The target is a DUF6189 family protein from Actinomycetes.

Target sequence: MEIRELAELTGRVIDRVVPRLEARGSAARYAESIRGANRAGEWQIALESLVGVLADEGIAVTADDHRDLTRLFDHFARSRSADVRSRAELGRSDLDKVVVS

Starting antibody Fv, numbered sequentially along each chain: VH: DVQLQESGPSLVKPSQTLSLTCSVTGDSITIGVWSWIRKFPGNRLEYMGYVNYQGNTVYNPSLKSRISITRDTSKNQYYLDLNSVTTEDTATYYCANLAEGYWGQGTLVTVSA VL: DIVLTQSPATLSVTPGNSVSLSCRASQSVRQFLHWYQQKSHESPRLLIKYASRLESGIPSRFRGRGRGTRFRLSINSVETEDFGMYFCQQDHGLHGTFGGGTKLEIK

Predicted complex (target, then binder):
Amino acid sequence: MEIRELAELTGRVIDRVVPRLEARGSAARYAESIRGANRAGEWQIALESLVGVLADEGIAVTADDHRDLTRLFDHFARSRSADVRSRAELGRSDLDKVVVS
Amino acid sequence: DVQLQESGPSLVKPSQTLSLTCSVTGDSITIGVWSWIRKFPGNRLEYMGYVNYQGNTVYNPSLKSRISITRDTSKNQYYLDLNSVTTEDTATYYCANLAEGYWGQGTLVTVSA
Amino acid sequence: DIVLTQSPATLSVTPGNSVSLSCRASQSVRQFLHWYQQKSHESPRLLIKYASRLESGIPSRFRGRGRGTRFRLSINSVETEDFGMYFCQQDHGLHGTFGGGTKLEIK
Repeated sequence: MEIRELAELTGRVIDRVVPRLEARGSAARYAESIRGANRAGEWQIALESLVGVLADEGIAVTADDHRDLTRLFDHFARSRSADVRSRAELGRSDLDKVVVS
Repeated sequence: DVQLQESGPSLVKPSQTLSLTCSVTGDSITIGVWSWIRKFPGNRLEYMGYVNYQGNTVYNPSLKSRISITRDTSKNQYYLDLNSVTTEDTATYYCANLAEGYWGQGTLVTVSA
Repeated sequence: DIVLTQSPATLSVTPGNSVSLSCRASQSVRQFLHWYQQKSHESPRLLIKYASRLESGIPSRFRGRGRGTRFRLSINSVETEDFGMYFCQQDHGLHGTFGGGTKLEIK
């Protein structure tokens, strides 16, 4: 996945899913930091935070969003950096717990 | 074997720009996240900011108006510029890749008239 | 900003005894909390990543626990080389932050 595709897909997923956090009082406080990380080009940090909150709070996503998130974490799992791959595994573990509706 | 080495002046006058270089060998700065951290007298550590593998930078908000982190991938080096220093910027400065646990040896920079 | 509060500030211990150091985050950092040791005149040394993953070459007497906002570093049977500063650090937020540190000193 090229950098532009990564940025565009991440942005679309965040725009579609973060409003679900904003609708939840206990989760709403994370929305700003997720959007801020995305704007800064820290897409893995943004996505890790997103799926962690979704899993912890039991916030459902659509099947399409879950599929897009899976593609994004699969991209990080192919990184040349061992740390990026390790973080991707942690994020994928959280994603597997996210409710799909 | 990965090594990080800070270089630059040990003494800077107030109001000047503190400029440091981190030279990296054994790994490419185009992979991972490359940070600047400083340790004040009294053993407090402050995360200053970083440049990531794509060349994007993130800065500690308390420093945002004064800090610049840049890199030169052809030399495998990254840099810290801290503008308008005061005596409160006296610290040991480290370059680091925190995720991998790589640290330079640190360089003491004293800000004094 | 995610604030990390370490306690106690100083911990005095006789070698051979066990200790536990605390790190509290102002908001959840999930598992993205790491522990460093720094001895006088040395660079910080990474001990534990992701709350509980012991780094290669670190003695098994070091153990990390926690998730979310509360974390602990335990040292079983403290040895003389363990004295120094201990810092927690998070990289869950956009920029990382360090705790204020705990000084482990000989009683």

All structures and outcomes here are computed rather than measured, with each edit's effect inferred from a prediction of the complex.

The first mutant pairs heavy Q54->G in CDR-H2 with light Y50->D in CDR-L2, and computed binding goes down. Heavy Q54 rests on target W43, while light Y50 hydrogen-bonds to target D83 and covers S86, R87 and L90. The mutant has no reliable pose, but both edits remove contact surface, and the aspartate may repel D83. The starting design remains the template.

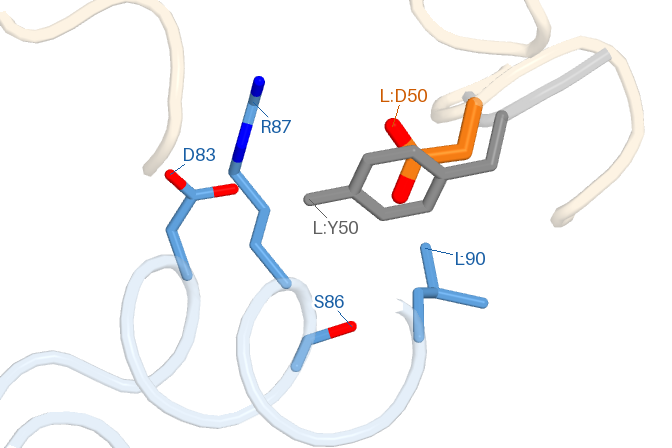
Light Y50->D beside target D83, S86, R87 and L90, with the old side chain gray, the new one orange and target residues blue. Dashes in these pictures mark polar contacts in a single prediction; some don't hold up in repeat predictions, and the text doesn't count them.

With heavy Q54->W and light S52->D, in CDR-L2, the antibody is predicted to bind more tightly. The tryptophan keeps the contact with target W43 and extends to I3 and L6, a hydrophobic patch suited to a large ring. Light position 52 makes no lasting contact either way, so the tryptophan is the likelier cause. Both edits enter the template.

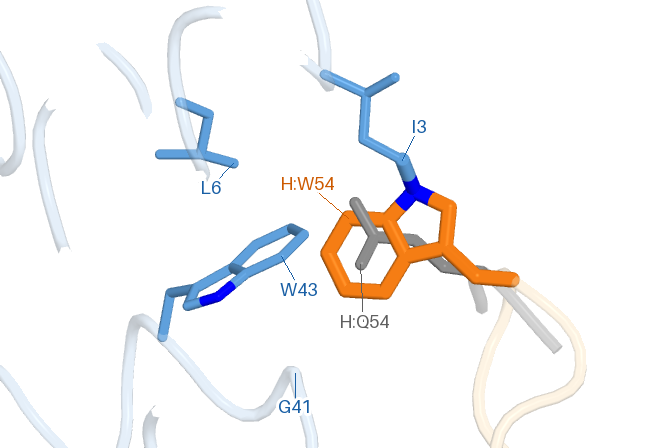
Heavy Q54->W with target I3, L6, G41 and W43.

Heavy I31->L in CDR-H1 and light R53->T in CDR-L2 leave computed binding about unchanged. Leucine lies against target R80 as isoleucine does, while threonine gives up the arginine's contact with target L90. New contacts from heavy N52 and Y53 may offset this and a lost salt bridge between light K49 and target D83. Neither edit is kept.

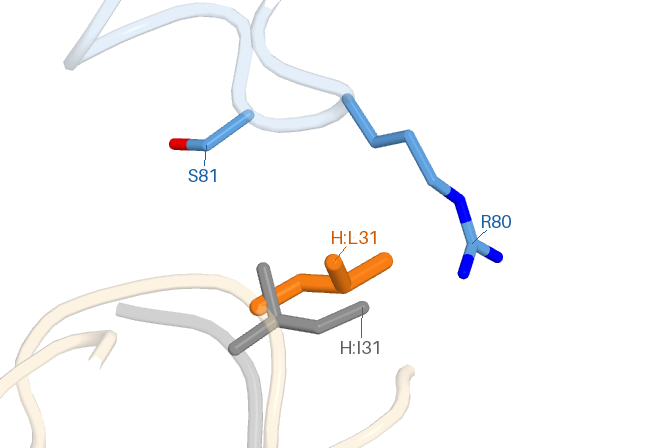
Heavy I31->L with target R80 and S81.

Computed binding goes up with light Y50->F and light H92->Y, in CDR-L3. Phenylalanine still covers target S86, R87 and L90, so the lost hydrogen bond to D83 appears dispensable. Tyrosine sits on target S49 as histidine does, with a larger ring. The pair becomes part of the template, though neither edit can be credited alone.

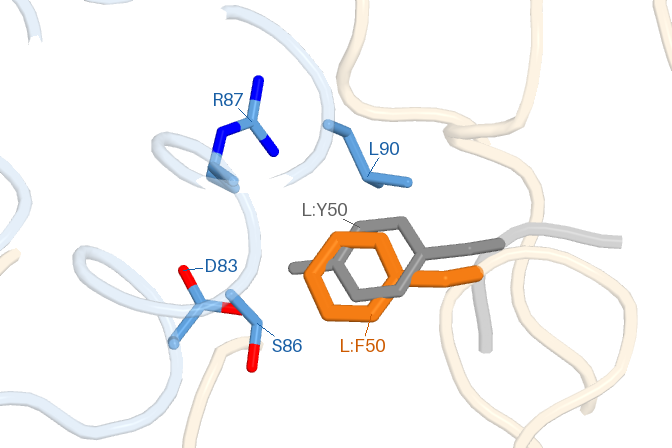
Light Y50->F with target D83, S86, R87 and L90.

The mutant carrying heavy N52->Y in CDR-H2 and light D91->Y in CDR-L3 is predicted to bind far more weakly. In the template, heavy N52 hydrogen-bonds to target E42, and light D91 holds target R87 by a salt bridge and a backbone hydrogen bond. No dependable pose emerges, perhaps because bulky rings replace two compact polar anchors.

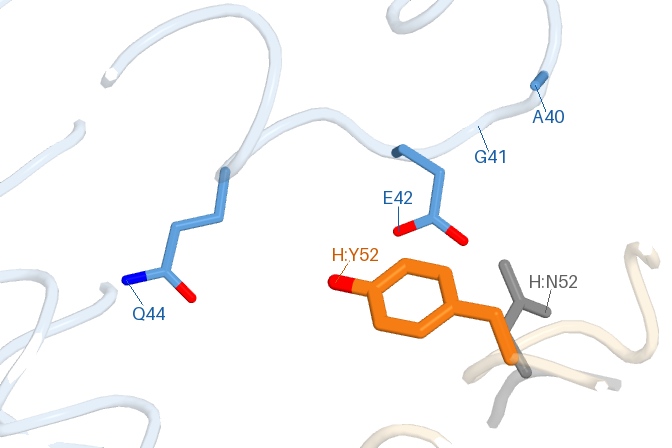
Heavy N52->Y with target A40, G41, E42 and Q44.

Heavy N56->D, in CDR-H2, sends computed binding down. The asparagine hydrogen-bonds to the backbone of target A40, whereas the aspartate only grazes A40 and G41. An amide can donate a hydrogen to a backbone carbonyl and a carboxylate cannot, which probably explains the loss.

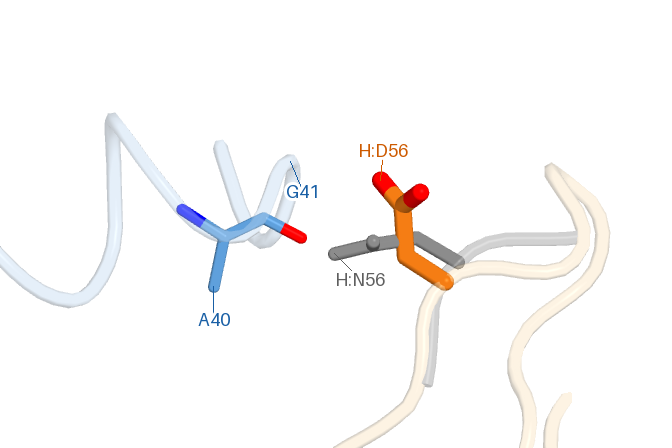
Heavy N56->D with target A40 and G41.

After heavy V33->W in CDR-H1, the antibody is predicted to bind more weakly. Valine has no regular contact with the target, while tryptophan hydrogen-bonds to target E42 and leans on E42 and V84. These added contacts do not explain the decline, and the template keeps valine.

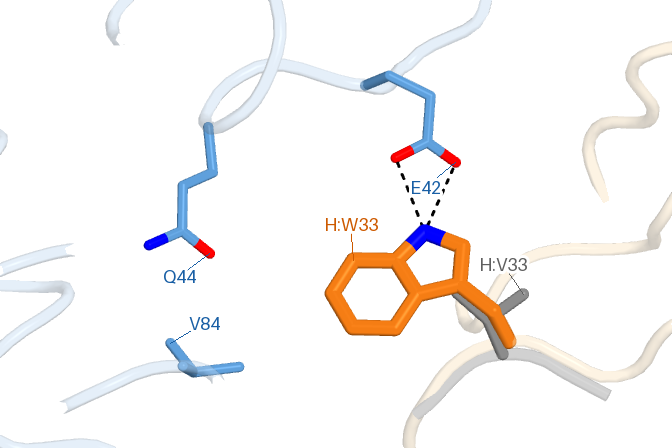
Heavy V33->W with target E42, Q44 and V84.

Two neighboring CDR-H2 edits, heavy N52->S and Y53->R, lower computed binding. The shorter serine scarcely reaches target A40 and E42, and the hydrogen bonds to E42 from both heavy N52 and heavy Y50 disappear. Position 53 has no stable contact before or after, so the looser hold on E42 is the more plausible cause.

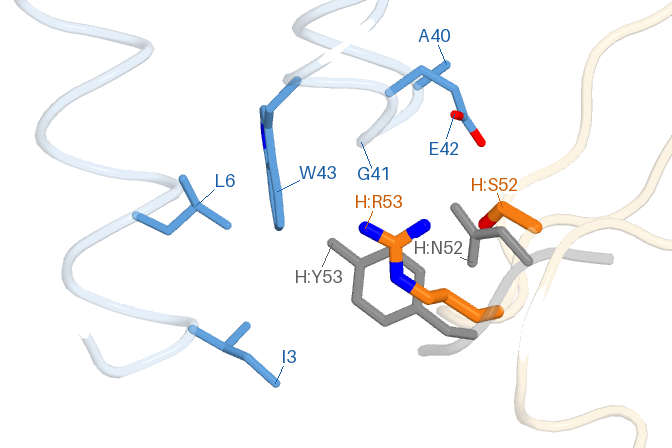
Heavy N52->S and Y53->R with target I3, L6, A40, G41, E42 and W43.

Light F32->N in CDR-L1, together with light Y92->F, makes computed binding fall steeply. F32 spreads over target E48, R87 and L90, but asparagine only brushes the first two, and light D91 loses its backbone hydrogen bond to R87. F92 keeps target S49 and adds target Y30. This points to the missing ring at 32, which can cover both a leucine and the hydrocarbon stems of charged residues.

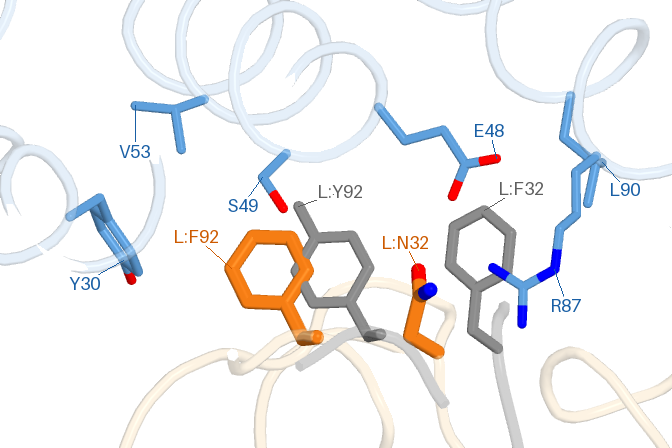
Light Y92->F and F32->N with target Y30, E48, S49, V53, R87 and L90.

For heavy Y53->L with light D91->L, the prediction is much weaker binding. Heavy L53 gains a contact with target V84, but light L91 has no charge to pair with target R87 and hardly meets it. Light F32 and Y92 also lose contacts, suggesting that the salt bridge helps seat the surrounding loops.

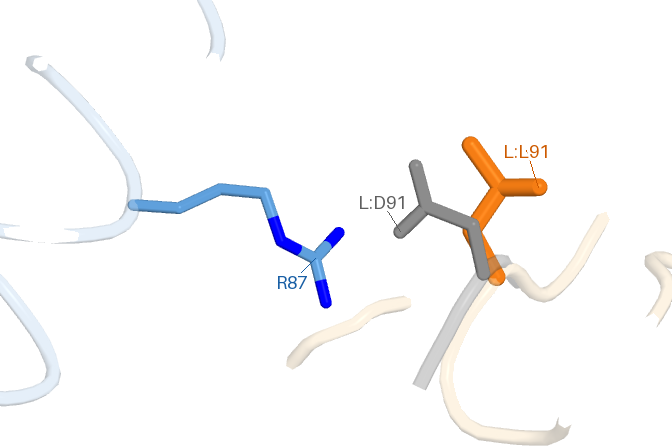
Light D91->L with target R87.

Computed binding goes far down when heavy Y50->S, in CDR-H2, accompanies heavy N52->Y. Both original residues hydrogen-bond to target E42, and Y50 also rests against it. The mutant's pose is too uncertain to read. Tyrosine at 52 has now appeared in two such mutants and may be too bulky there, although it is never tested alone.

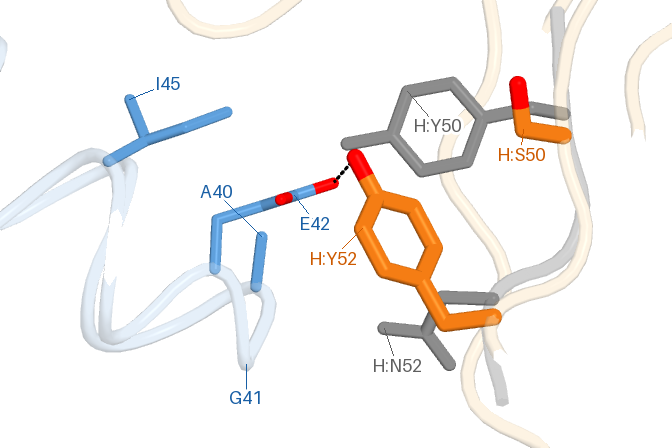
Heavy N52->Y and Y50->S with target A40, G41, E42 and I45.

The single edit light G96->R, in CDR-L3, raises computed binding. Glycine offers the target no steady contact, while arginine just reaches target E42 and I45, and heavy I31 gains a contact with target S81. The arginine's touch is slight, but a positive charge near the glutamate is plausibly favorable. R96 joins the template.

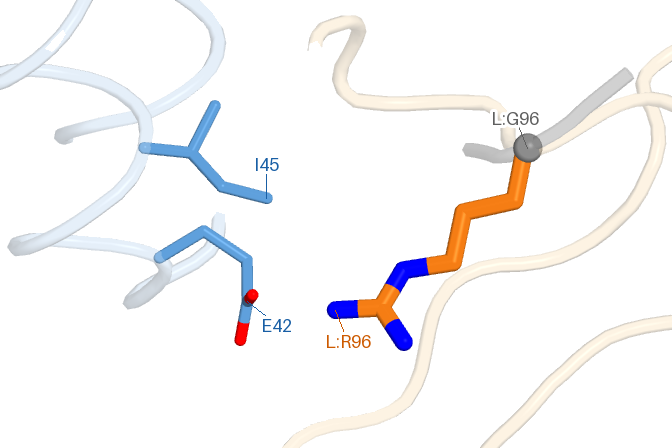
Light G96->R with target E42 and I45.

A mutant with light R30->Y in CDR-L1 and light R53->I is predicted to bind much more weakly. R30 forms salt bridges with target D56 and D94, and R53 here forms one with target E89. Tyrosine lies along target G52, V53 and D56 and hydrogen-bonds to the V53 backbone, while isoleucine makes no lasting contact. On this acidic surface, the new packing seems a poor substitute for positive charge.

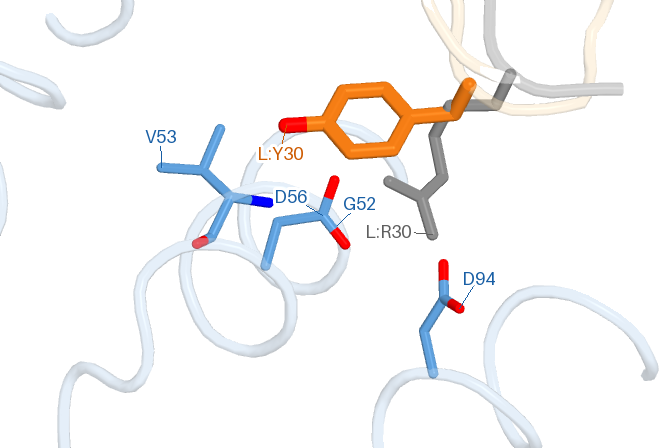
Light R30->Y with target G52, V53, D56 and D94.

Heavy Y50->G and heavy Y53->S take computed binding up. Glycine gives up the tyrosine's hydrogen bond and packing with target E42, and serine only skims target V84. Heavy W54, however, trades target I3 for Q44 and F76, heavy N56 hydrogen-bonds to the G41 backbone, and light R96 forms a salt bridge with E42. Removing two rings may let these neighbors settle more closely. Both edits pass into the template.

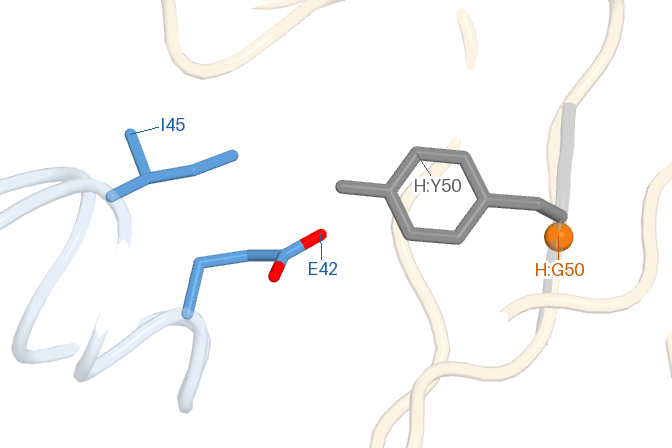
Heavy Y50->G with target E42 and I45.

Light D91->E with light Y92->W brings a large drop in computed binding. Glutamate keeps the salt bridge and backbone hydrogen bond to target R87 and, like aspartate, sits near the negative D83. Tryptophan keeps target S49 and adds E48. The contacts do not account for the drop, though both side chains are larger and may fit less comfortably.

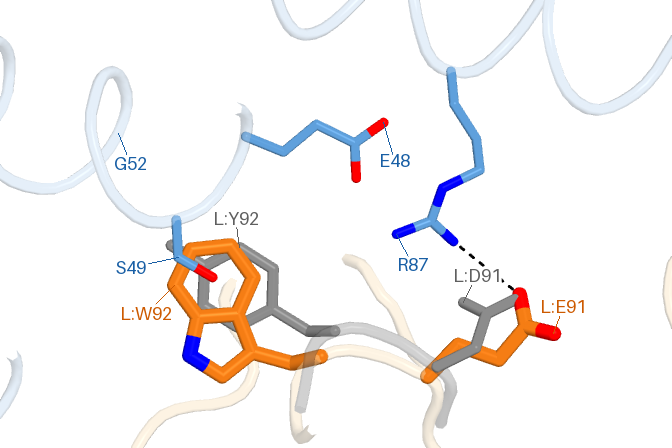
Light Y92->W and D91->E with target E48, S49, G52 and R87.

With heavy W54->N and light Y92->H, predicted binding is far weaker. Of the tryptophan's partners, target L6, W43, Q44 and F76, asparagine retains only W43, and heavy N52 loses its hydrogen bonds to target G41 and E42. Histidine still meets target S49. The uncovered hydrophobic patch is the likelier cost, though the histidine may contribute.

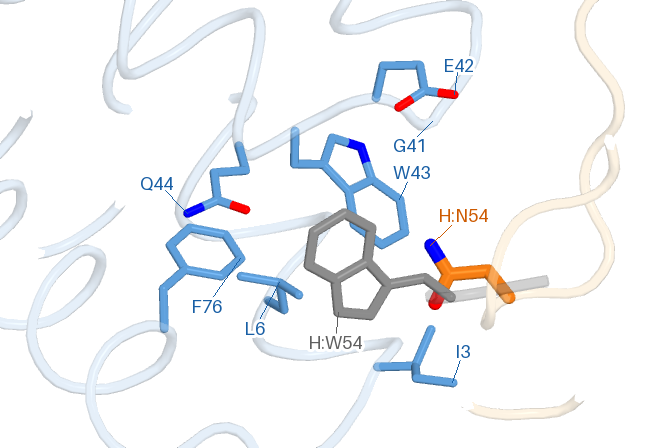
Heavy W54->N with target I3, L6, G41, E42, W43, Q44 and F76.

Heavy N52->K alone drives computed binding sharply down. Lysine replaces the hydrogen bond to target E42 with a salt bridge and hydrogen-bonds to the backbone of A40 as well as G41. Yet heavy W54 shifts from target L6 and Q44 toward I3, and heavy I31 leaves target S81. The longer side chain may buy its charge pair by displacing its neighbors.

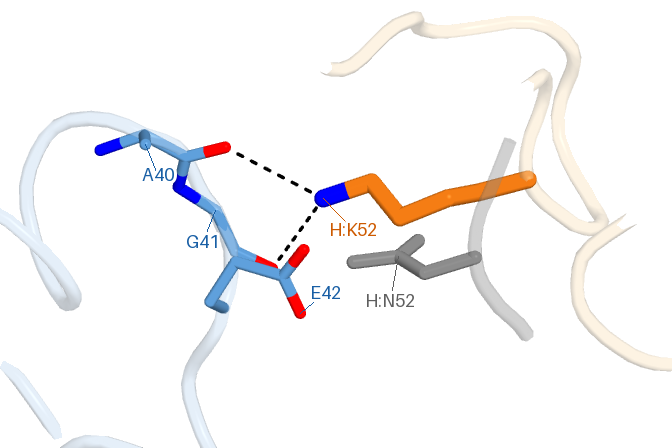
Heavy N52->K with target A40, G41 and E42.

Combining heavy W54->V with light F50->Y gives a mutant predicted to bind more weakly. Valine is hydrophobic but reaches only target W43, and heavy I31 comes away from target R80 and S81. Tyrosine restores the hydrogen bond to target D83 but loses S86. The result suggests that heavy position 54 needs size as well as hydrophobicity.

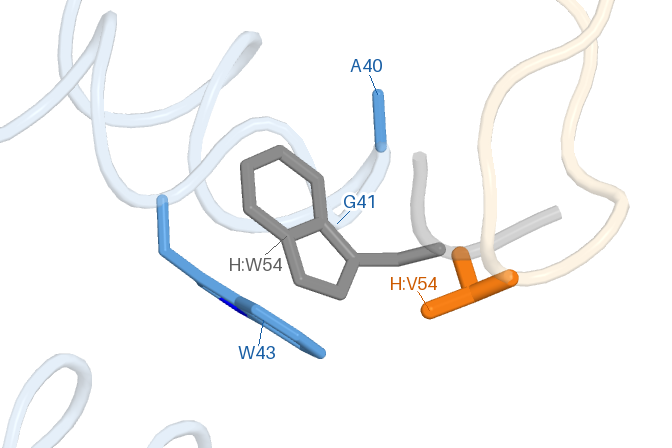
Heavy W54->V with target A40, G41 and W43, the old binder laid onto the new pose.

The best design is the template carrying heavy Y50->G, Y53->S and Q54->W and light Y50->F, S52->D, H92->Y and G96->R. It has a confidently modelled interface and is predicted to bind far more tightly than the starting antibody.

Final sequence: VH: DVQLQESGPSLVKPSQTLSLTCSVTGDSITIGVWSWIRKFPGNRLEYMGGVNSWGNTVYNPSLKSRISITRDTSKNQYYLDLNSVTTEDTATYYCANLAEGYWGQGTLVTVSA VL: DIVLTQSPATLSVTPGNSVSLSCRASQSVRQFLHWYQQKSHESPRLLIKFADRLESGIPSRFRGRGRGTRFRLSINSVETEDFGMYFCQQDYGLHRTFGGGTKLEIK

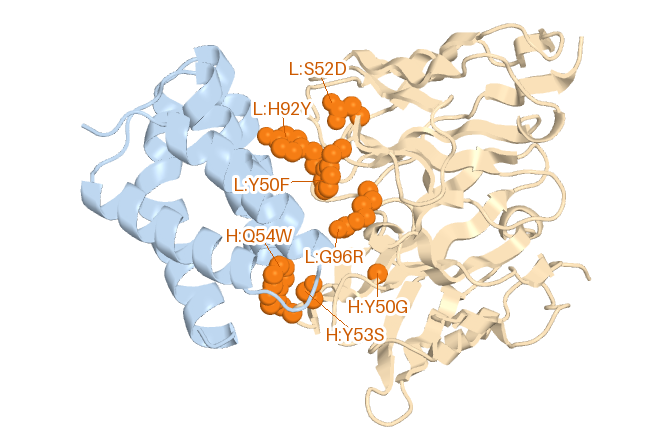
The whole final complex, with the target pale blue, the binder pale orange and side chains that differ from the start as orange spheres.

Against this target, the predictions favor a large aromatic residue at heavy 54, covering target L6, W43, Q44 and F76. For the target's G41–E42 loop they favor asparagines at heavy 52 and 56 and arginine at light 96. Small residues at heavy 50 and 53 do well together once that arginine is present.

Around target R87 and L90, they favor phenylalanines at light 32 and 50 and aspartate at light 91 to pair with R87, with tyrosine at light 92 over target S49. The target's acidic residues suit positive partners, with light R30 facing D56 and D94 and light K49 facing D83. Many of these preferences rest on paired edits, so the individual contributions are uncertain.

The predictions argue against shrinking heavy 54 or light 32, replacing heavy N52 or light D91, putting an acid at heavy 56, and adding bulk at heavy 33. An extra hydrogen bond or salt bridge does not ensure tighter predicted binding, and seems to help only if the neighboring contacts stay in place.